Recognition of a bacterial acyl carrier protein by a nanobody

The nanobody covers an acidic face of a bacterial acyl carrier protein. A helix runs through the site, presenting nonpolar side chains among its carboxylates, with loops at either end and part of another helix alongside. Structures and outcomes alike are computed rather than measured, so every statement about binding rests on a prediction of the interface.

Target: MADFEKIKSIIVEQLGVDESEVNIDAHFINDLGADSLDTVELVMALEEEFGVEISDEIAEKIQTVGDVIKHIDSLKQ

Starting nanobody: QVQLVESGGGLVQAGGSLRLSCAASGRTFSIALMAWFRQAPGKEREFVAAVNWSGRAVYADSVKGRFTISRDNAKNTVFLQMNSLKPEDTAVYYCAASLEVVRVRRPETYDYWGQGTQVTVSS

Predicted starting complex, target first:
Amino acid sequence: MADFEKIKSIIVEQLGVDESEVNIDAHFINDLGADSLDTVELVMALEEEFGVEISDEIAEKIQTVGDVIKHIDSLKQ
Amino acid sequence: QVQLVESGGGLVQAGGSLRLSCAASGRTFSIALMAWFRQAPGKEREFVAAVNWSGRAVYADSVKGRFTISRDNAKNTVFLQMNSLKPEDTAVYYCAASLEVVRVRRPETYDYWGQGTQVTVSS
């Protein structure tokens, strides 16, 4: 299982949002104010933190906080 | 610590190409992110491109499609392939390295800097 609290910490740091805004259903662009470059930077940070390579195909599917948790859990298997 | 040494700058005509190199030495295993910035006379240092260890890259809009950043992890070297150069690309280009992947486009993120290499694009 992915560490939700660690993922939340990364999102807060990268996007400059309040922790209370970061929930499973939150959309990075629509709810958290990310632009397209922010999402690329977020993927870069996730790869570094979890030691995984996130394919471009998976990165394109990441739109919500829940998407990150799901795909990071899958890559750590 | 980490030392960065840039090379590959020079004078080129508009429409031409250059490839910049930046060799890292020292405690390179701790580097999470490498980037290129540039500074034209009288202007602030500007983000150009960054790459993480897996080769994922982000580019400033002004260079997207013309510049390619890449990394050779075995040699601890990062490259910037610059194609279709324009006079407005004229600047000193700086290599930078960070121990963290946080706010990639901000120069304050980067812990180590090279001394810069001049790129001049003539019309």

Numbering is sequential along each chain and follows no antibody scheme. The binder's CDR2 lies over target M44, E47 and the loop that follows, while its CDR3 reaches target E13, Q14 and the stretch from D35 to E48. Each trial makes substitutions in the running best, which at first is the starting design.

Trial 1. V102->R replaces a CDR3 valine that rests against target E13. The variant's affinity is estimated to be close to that of the running best, which stays in place. The arginine also rests against E13, without forming a salt bridge, and the backbone of binder R103 gains a hydrogen bond to target Q14. A positive charge near an acid is evidently no guarantee of improvement.

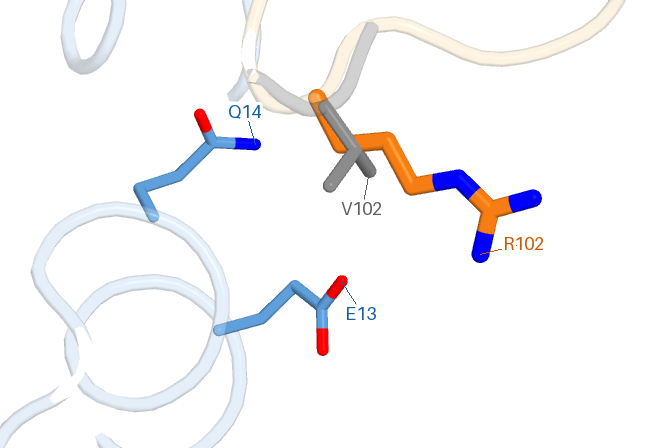
V102->R beside target E13 and Q14, with the old side chain gray, the new one orange and target residues blue. Dashes in these pictures mark polar contacts in a single prediction; some don't hold up in repeat predictions, and the text doesn't count them.

Trial 2. S54->W changes a CDR2 serine that hydrogen-bonds to target E47 and touches E53. In comparison to the running best, this binder shows a predicted gain in affinity, and the substitution is kept. The tryptophan spreads across target E47, G51, V52 and E53. Its broad ring plausibly covers enough of the helix end and loop to outweigh the loss of the serine's hydrogen bond and of the contact between binder N52 and target M44.

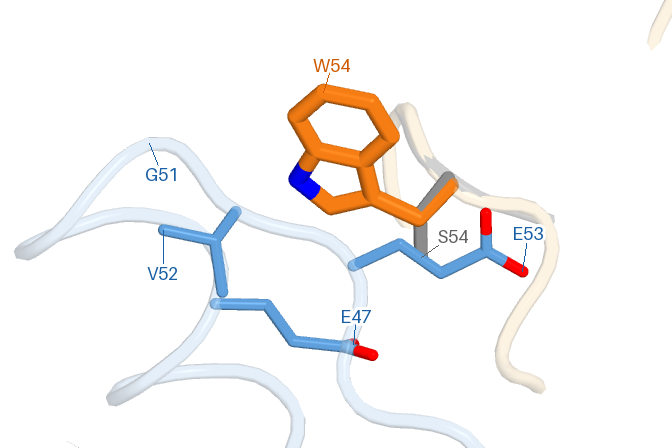
S54->W with target E47, G51, V52 and E53.

Trial 3. W54->H + A57->M alters that tryptophan, which covers target E47 and the loop, and a CDR2 alanine that only grazes target V40. The variant is predicted to bind less strongly and is set aside. Histidine keeps only the E47 contact, and methionine remains at the margin. Binder N52 regains target M44, and the backbones of R103 and V104 gain hydrogen bonds to target Q14 and E41. Lost loop coverage is the likelier cause, though neither substitution is tested alone.

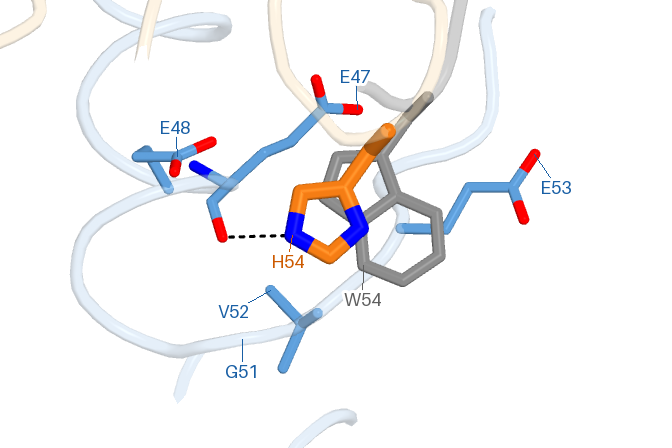
W54->H with target E47, E48, G51, V52 and E53.

Trial 4. A50->L + N52->V changes an alanine just within reach of target M44 and a CDR2 asparagine that hydrogen-bonds to target E47. Afterward, the binder is expected to hold the target far more loosely than the running best does, and the pair is dropped. No reliable bound arrangement emerges. Valine cannot make the asparagine's hydrogen bond and leucine needs more room, so either could be responsible.

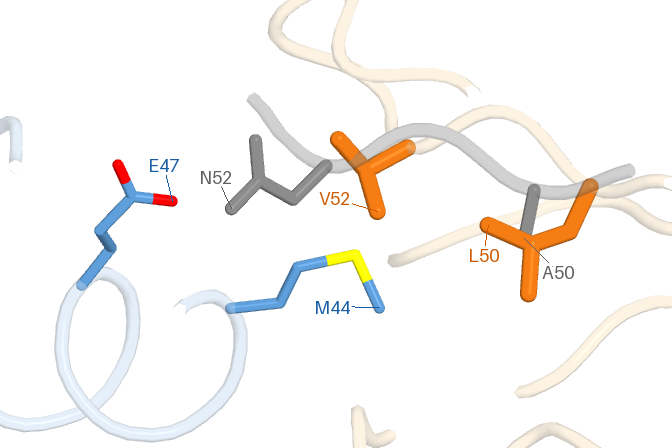
A50->L + N52->V near target M44 and E47.

Trial 5. V101->S replaces a CDR3 valine that lies against target M44, A45 and E48 and hydrogen-bonds through its backbone to Q14. The variant's affinity is estimated to be lower than that of the running best, so valine stays. Serine keeps the Q14 bond and the E48 contact but loses M44 and A45, although binder N52 regains M44. In this setting, the reduced nonpolar contact seems to carry a cost.

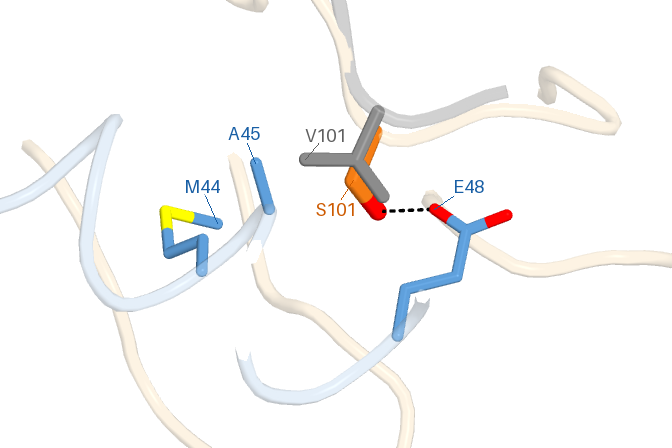
V101->S with target M44, A45 and E48.

Trial 6. A57->L + R103->Y changes two peripheral binder residues, the alanine brushing target V40 and the CDR3 arginine brushing E13 and Q14. Against the running best, the prediction is a large loss of affinity, and neither is kept. The binder's position becomes uncertain. Such faint contacts do not explain the result, though removing a positive charge may hurt against so acidic a target.

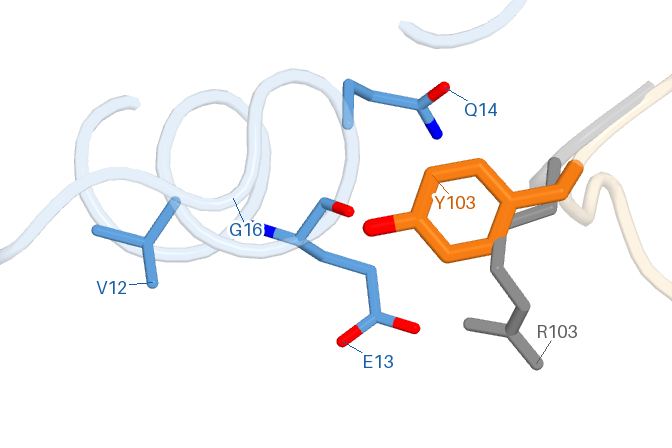
R103->Y, laid onto the earlier design's pose, with target V12, E13, Q14 and G16.

Trial 7. R56->Y replaces a CDR2 arginine that forms salt bridges with target E47 and D56, hydrogen-bonds to the I54 backbone, and lies along V40, V43, M44 and E47. The variant is expected to bind much less strongly and is discarded. It cannot be placed on the target with confidence. Arginine offers a long aliphatic stem and a charged tip that serves several acceptors, a combination tyrosine presumably cannot supply.

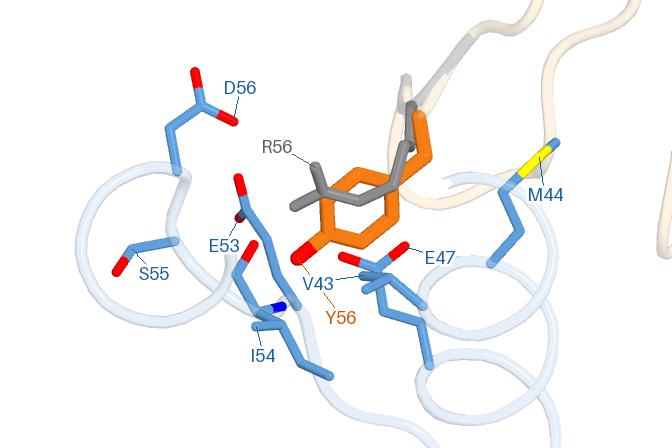
R56->Y, laid onto the earlier design's pose, with target V43, M44, E47 and E53 through D56.

Trial 8. W53->T + V102->I changes a CDR2 tryptophan that has no steady target contact in the running best, along with the valine against target E13. With both, the binder is predicted to hold on more tightly, and it becomes the running best. Threonine touches target E48 and hydrogen-bonds to it through both side chain and backbone, while isoleucine keeps the E13 contact. Binder N52 now meets E48 and bonds to the M44 backbone, and W54 bonds to the E47 backbone. A small polar residue may let CDR2 settle onto the helix, but the two contributions cannot be separated.

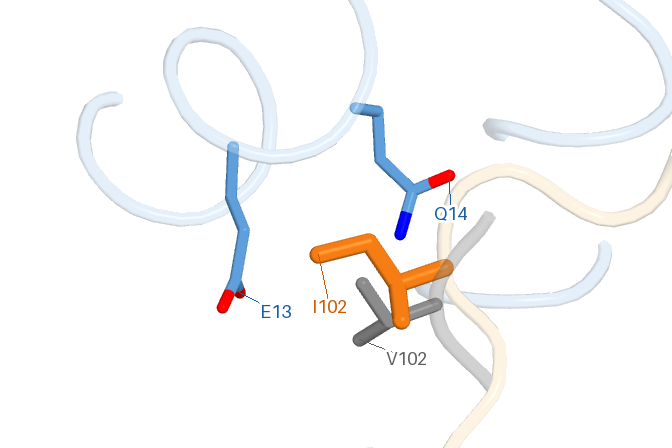
V102->I with target E13 and Q14.

Trial 9. E100->R + V101->S changes a CDR3 glutamate close to the like charge of target E13, and the valine that touches M44, A45 and E48 and bonds to Q14. The variant's affinity is estimated to be far higher than that of the running best, and both substitutions are carried forward. R100 forms a salt bridge with E13, while S101 retains only the E48 contact. Binder I102 and R103 gain contact with target Q14, R103 also through a backbone hydrogen bond. Since serine alone was unfavorable in trial 5, turning repulsion into attraction is the likelier source of the gain.

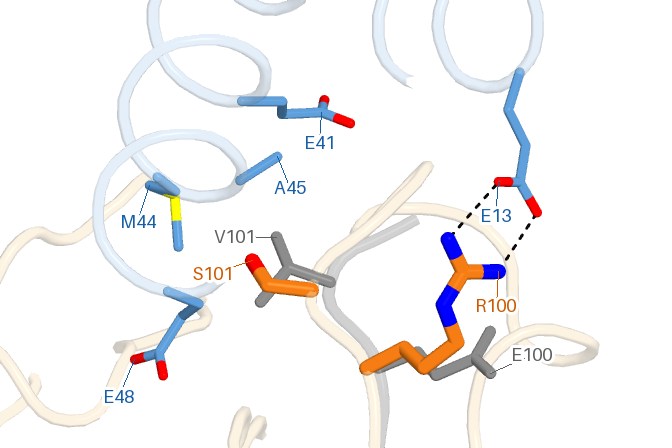
E100->R + V101->S with target E13, E41, M44, A45 and E48.

Trial 10. V58->F + S101->F replaces the CDR2 valine seated on target L37, V40 and M44, and the serine beside E48. Relative to the running best, this binder shows a large computed loss of affinity and is not pursued. No dependable model of the complex results. Both sites lie against the central helix, where either ring could crowd the interface.

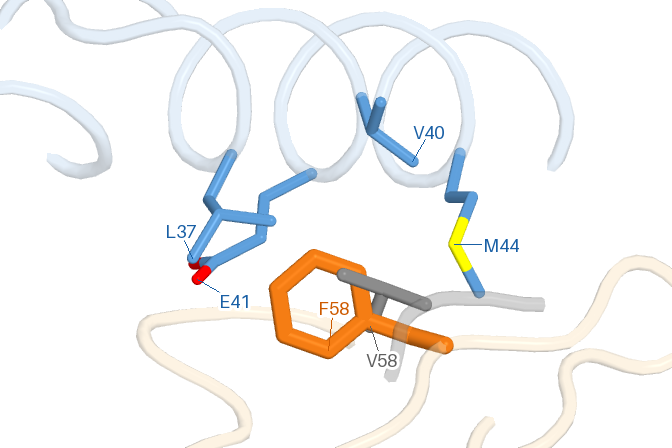
V58->F with target L37, V40, E41 and M44.

Trial 11. V104->Y changes a CDR3 valine that touches target E41 and hydrogen-bonds to it through the backbone. The variant is predicted to bind far less strongly, so valine is retained. How it would sit on the target is unresolved. Tyrosine has the same backbone donor, which suggests that its bulk prevents the close approach this bond requires.

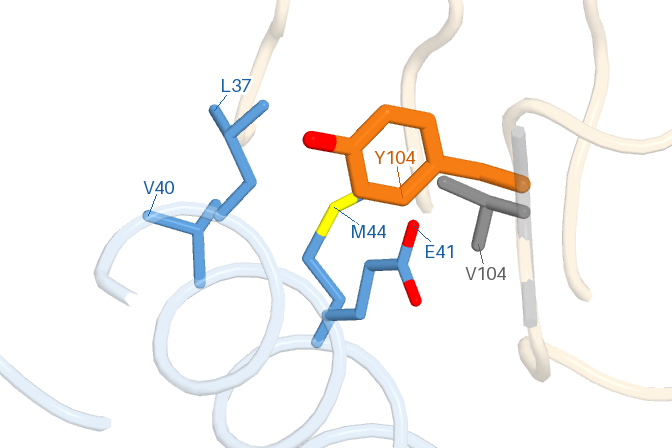
V104->Y with target L37, V40, E41 and M44.

Trial 12. S101->G removes the side chain that touches target E48. The modelled hold on the target is then much looser than that of the running best, and serine stays. Glycine makes a backbone-to-backbone hydrogen bond with target A45, and binder I102 gains I10 and A45. Binder R103 trades its bond to the E13 backbone for a salt bridge with that residue. These contacts do not explain the loss; added loop flexibility is one possible cause.

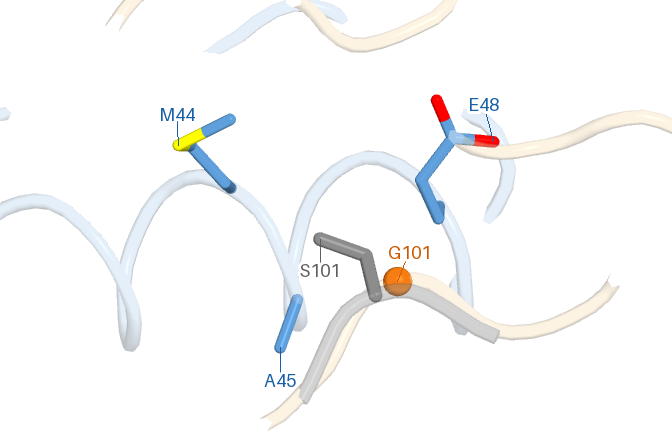
S101->G with target M44, A45 and E48.

Trial 13. A50->W + V58->K alters the alanine at the edge of target M44 and the valine on L37, V40 and M44. The variant's affinity is estimated to be far below that of the running best, and it is rejected. The prediction finds no convincing way to seat it. Tryptophan may be too large, and lysine may put a charge on a nonpolar patch.

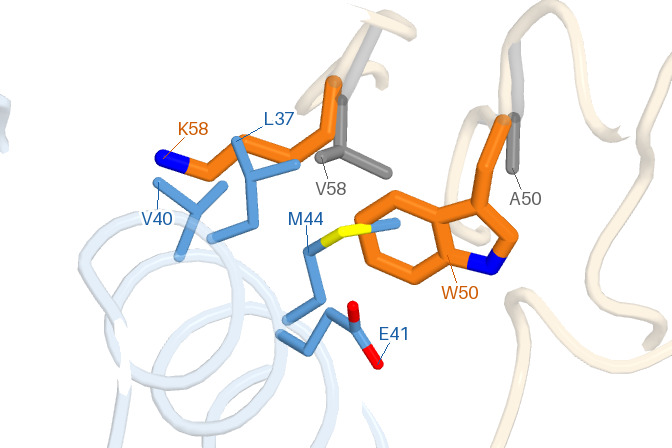
A50->W + V58->K, laid onto the earlier design's pose, with target L37, V40, E41 and M44.

Trial 14. R100->E restores the original residue in place of the arginine paired with target E13. Compared with the running best, the binder shows a large predicted loss of affinity, so arginine remains. Like charges again lie close together, and binder R103 no longer rests against target Q14. This single reversal supports charge complementarity at position 100 as a main cause of the gain in trial 9.

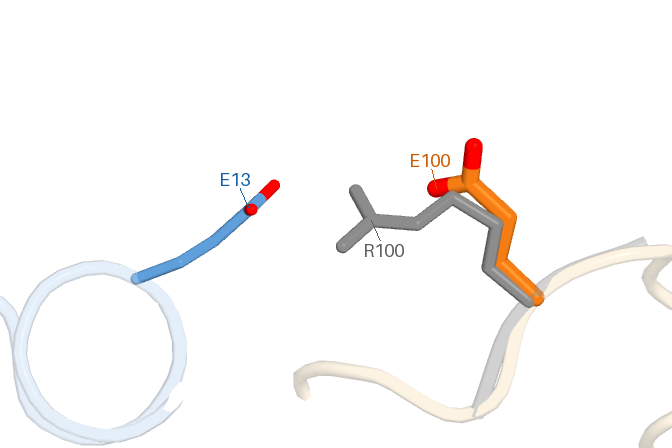
R100->E with target E13.

Trial 15. A50->M lengthens the binder side chain that scarcely reaches target M44. The variant is computed to bind much less strongly and is dropped. Its placement on the target is unreliable. With leucine and tryptophan also appearing in unfavorable variants, this isolated substitution suggests that the light contact of A50 does not signal spare room.

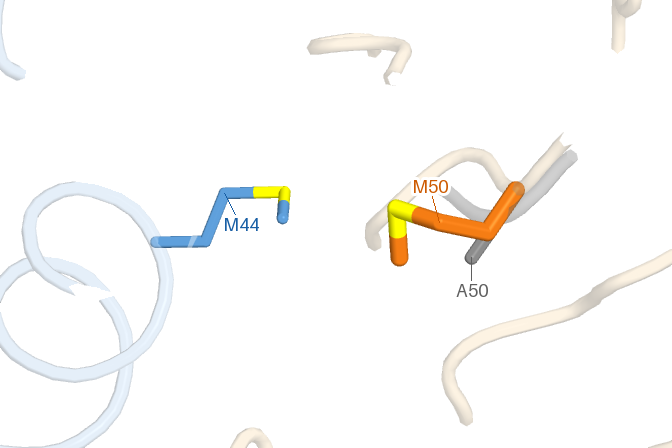
A50->M with target M44.

Trial 16. S101->Y + R105->S changes the serine beside target E48 and a CDR3 arginine that forms salt bridges with D35, D38 and E41 while lying against L37 and E41. After these substitutions, the binder is expected to hold on far more loosely, and the running best stands. No well-defined complex is predicted. Serine cannot span the acidic cluster and tyrosine may crowd the helix, so the cost could come from either.

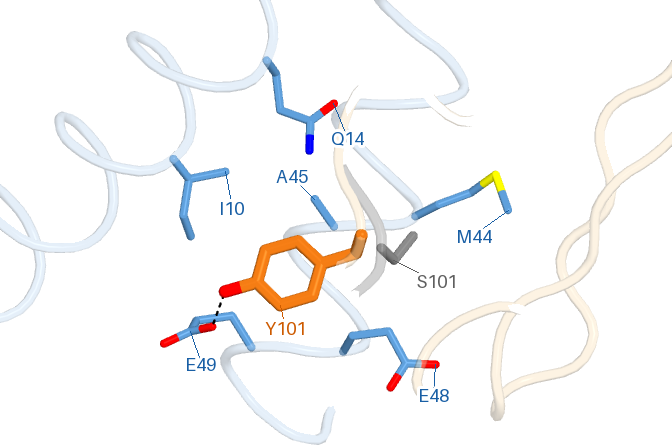
S101->Y with target I10, Q14, M44, A45, E48 and E49.

Trial 17. R56->F replaces the arginine that links target E47, D56 and the I54 backbone and lies along V43 and M44. Affinity is estimated to be far lower than that of the running best, and arginine is kept. The binding geometry is left in doubt. As with tyrosine, an uncharged ring seems unable to stand in for the polar network.

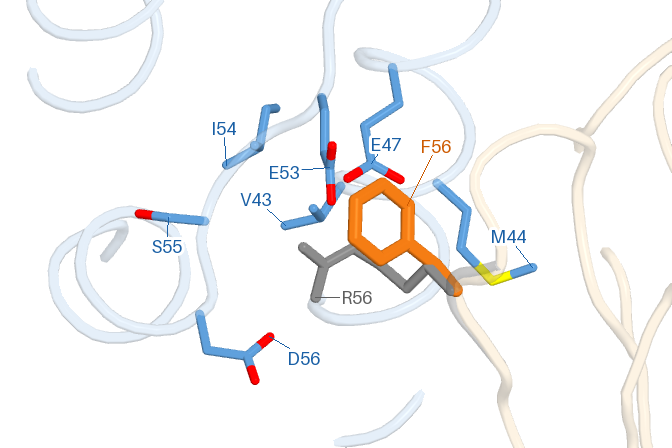
R56->F, laid onto the earlier design's pose, with target V43, M44, E47 and E53 through D56.

Trial 18. N52->I + V58->N changes the asparagine that bonds to target E47 and the M44 backbone and touches M44 and E48, plus the valine on L37, V40 and M44. Against the running best, a large loss of affinity is predicted, and neither is adopted. The model offers no trustworthy contacts. The pair makes a hydrogen-bonding site nonpolar and a nonpolar site polar, and either mismatch could matter.

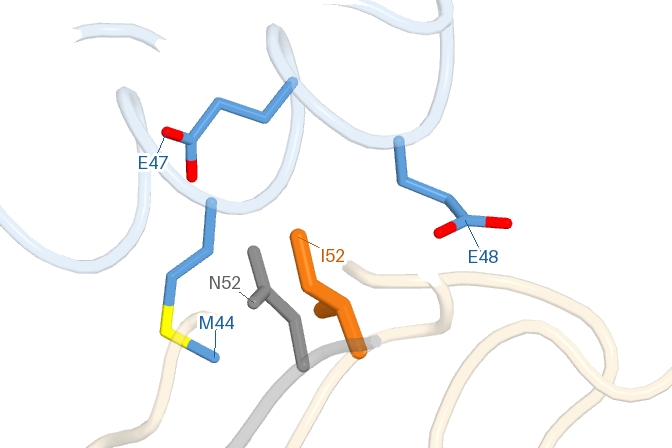
N52->I with target M44, E47 and E48.

Trial 19. T53->S + I102->R changes the threonine that bonds to target E48 and the isoleucine against E13 and Q14. The variant is predicted to bind less strongly, leaving the running best unchanged. Serine keeps both hydrogen bonds but loses the close fit against E48. Arginine gives up Q14, touches target I10 and E13, and forms salt bridges with E13 and E49, while binder V104 gains M44. The added ion pairs may not repay the lost packing, though neither substitution is isolated here.

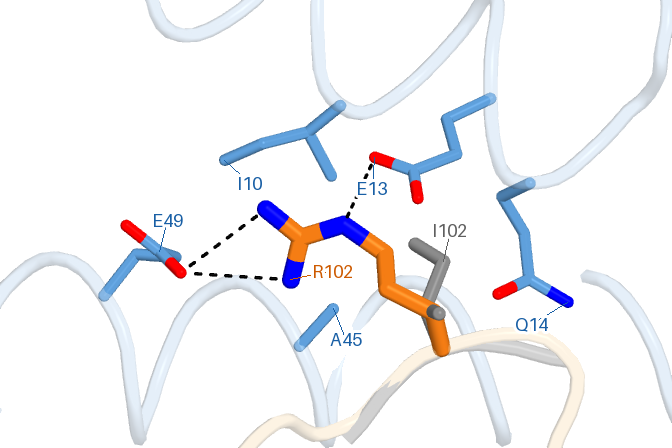
I102->R with target I10, E13, Q14, A45 and E49.

The overall best is the design from trial 9, carrying W53->T + S54->W + E100->R + V101->S + V102->I. Its interface is modelled with confidence, and its predicted affinity is far higher than that of the starting design.

Final nanobody: QVQLVESGGGLVQAGGSLRLSCAASGRTFSIALMAWFRQAPGKEREFVAAVNTWGRAVYADSVKGRFTISRDNAKNTVFLQMNSLKPEDTAVYYCAASLRSIRVRRPETYDYWGQGTQVTVSS

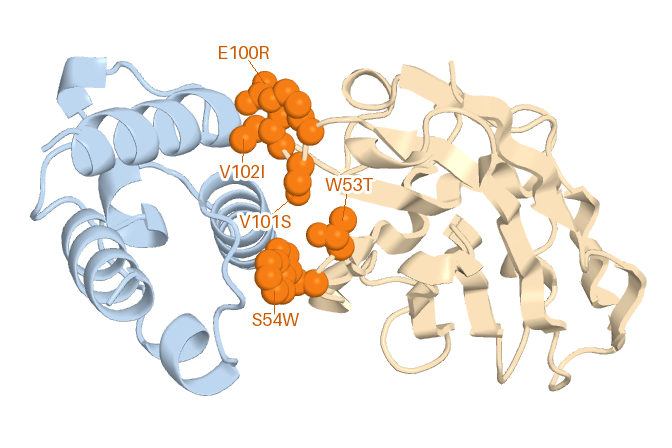
The whole final complex, with the target pale blue, the binder pale orange and side chains that differ from the start as orange spheres.

Against this target, the predictions favor arginines placed where they meet specific carboxylates: binder R56 at target E47 and D56, R100 at E13, and R105 at D35, D38 and E41. The evidence is direct for R56 and R100, whereas R105 is changed only as part of a pair. Arginine at binder position 102 brings no predicted benefit, so added charge alone is not enough.

Along the central helix, the predictions favor compact binder residues: polar N52 and T53 for hydrogen bonds around target M44, E47 and E48, nonpolar V58 over L37, V40 and M44, and V104 against E41. Binder I102 and R103 cover target E13 and Q14, and position 101 accommodates serine or valine. A broad ring is favored at binder position 54, over the target's loop from G51 to E53. The changes to avoid are an acid at 100, an aromatic at 56, glycine at 101, added bulk at 50 or 104 and, less certainly, large rings at 58 or 101.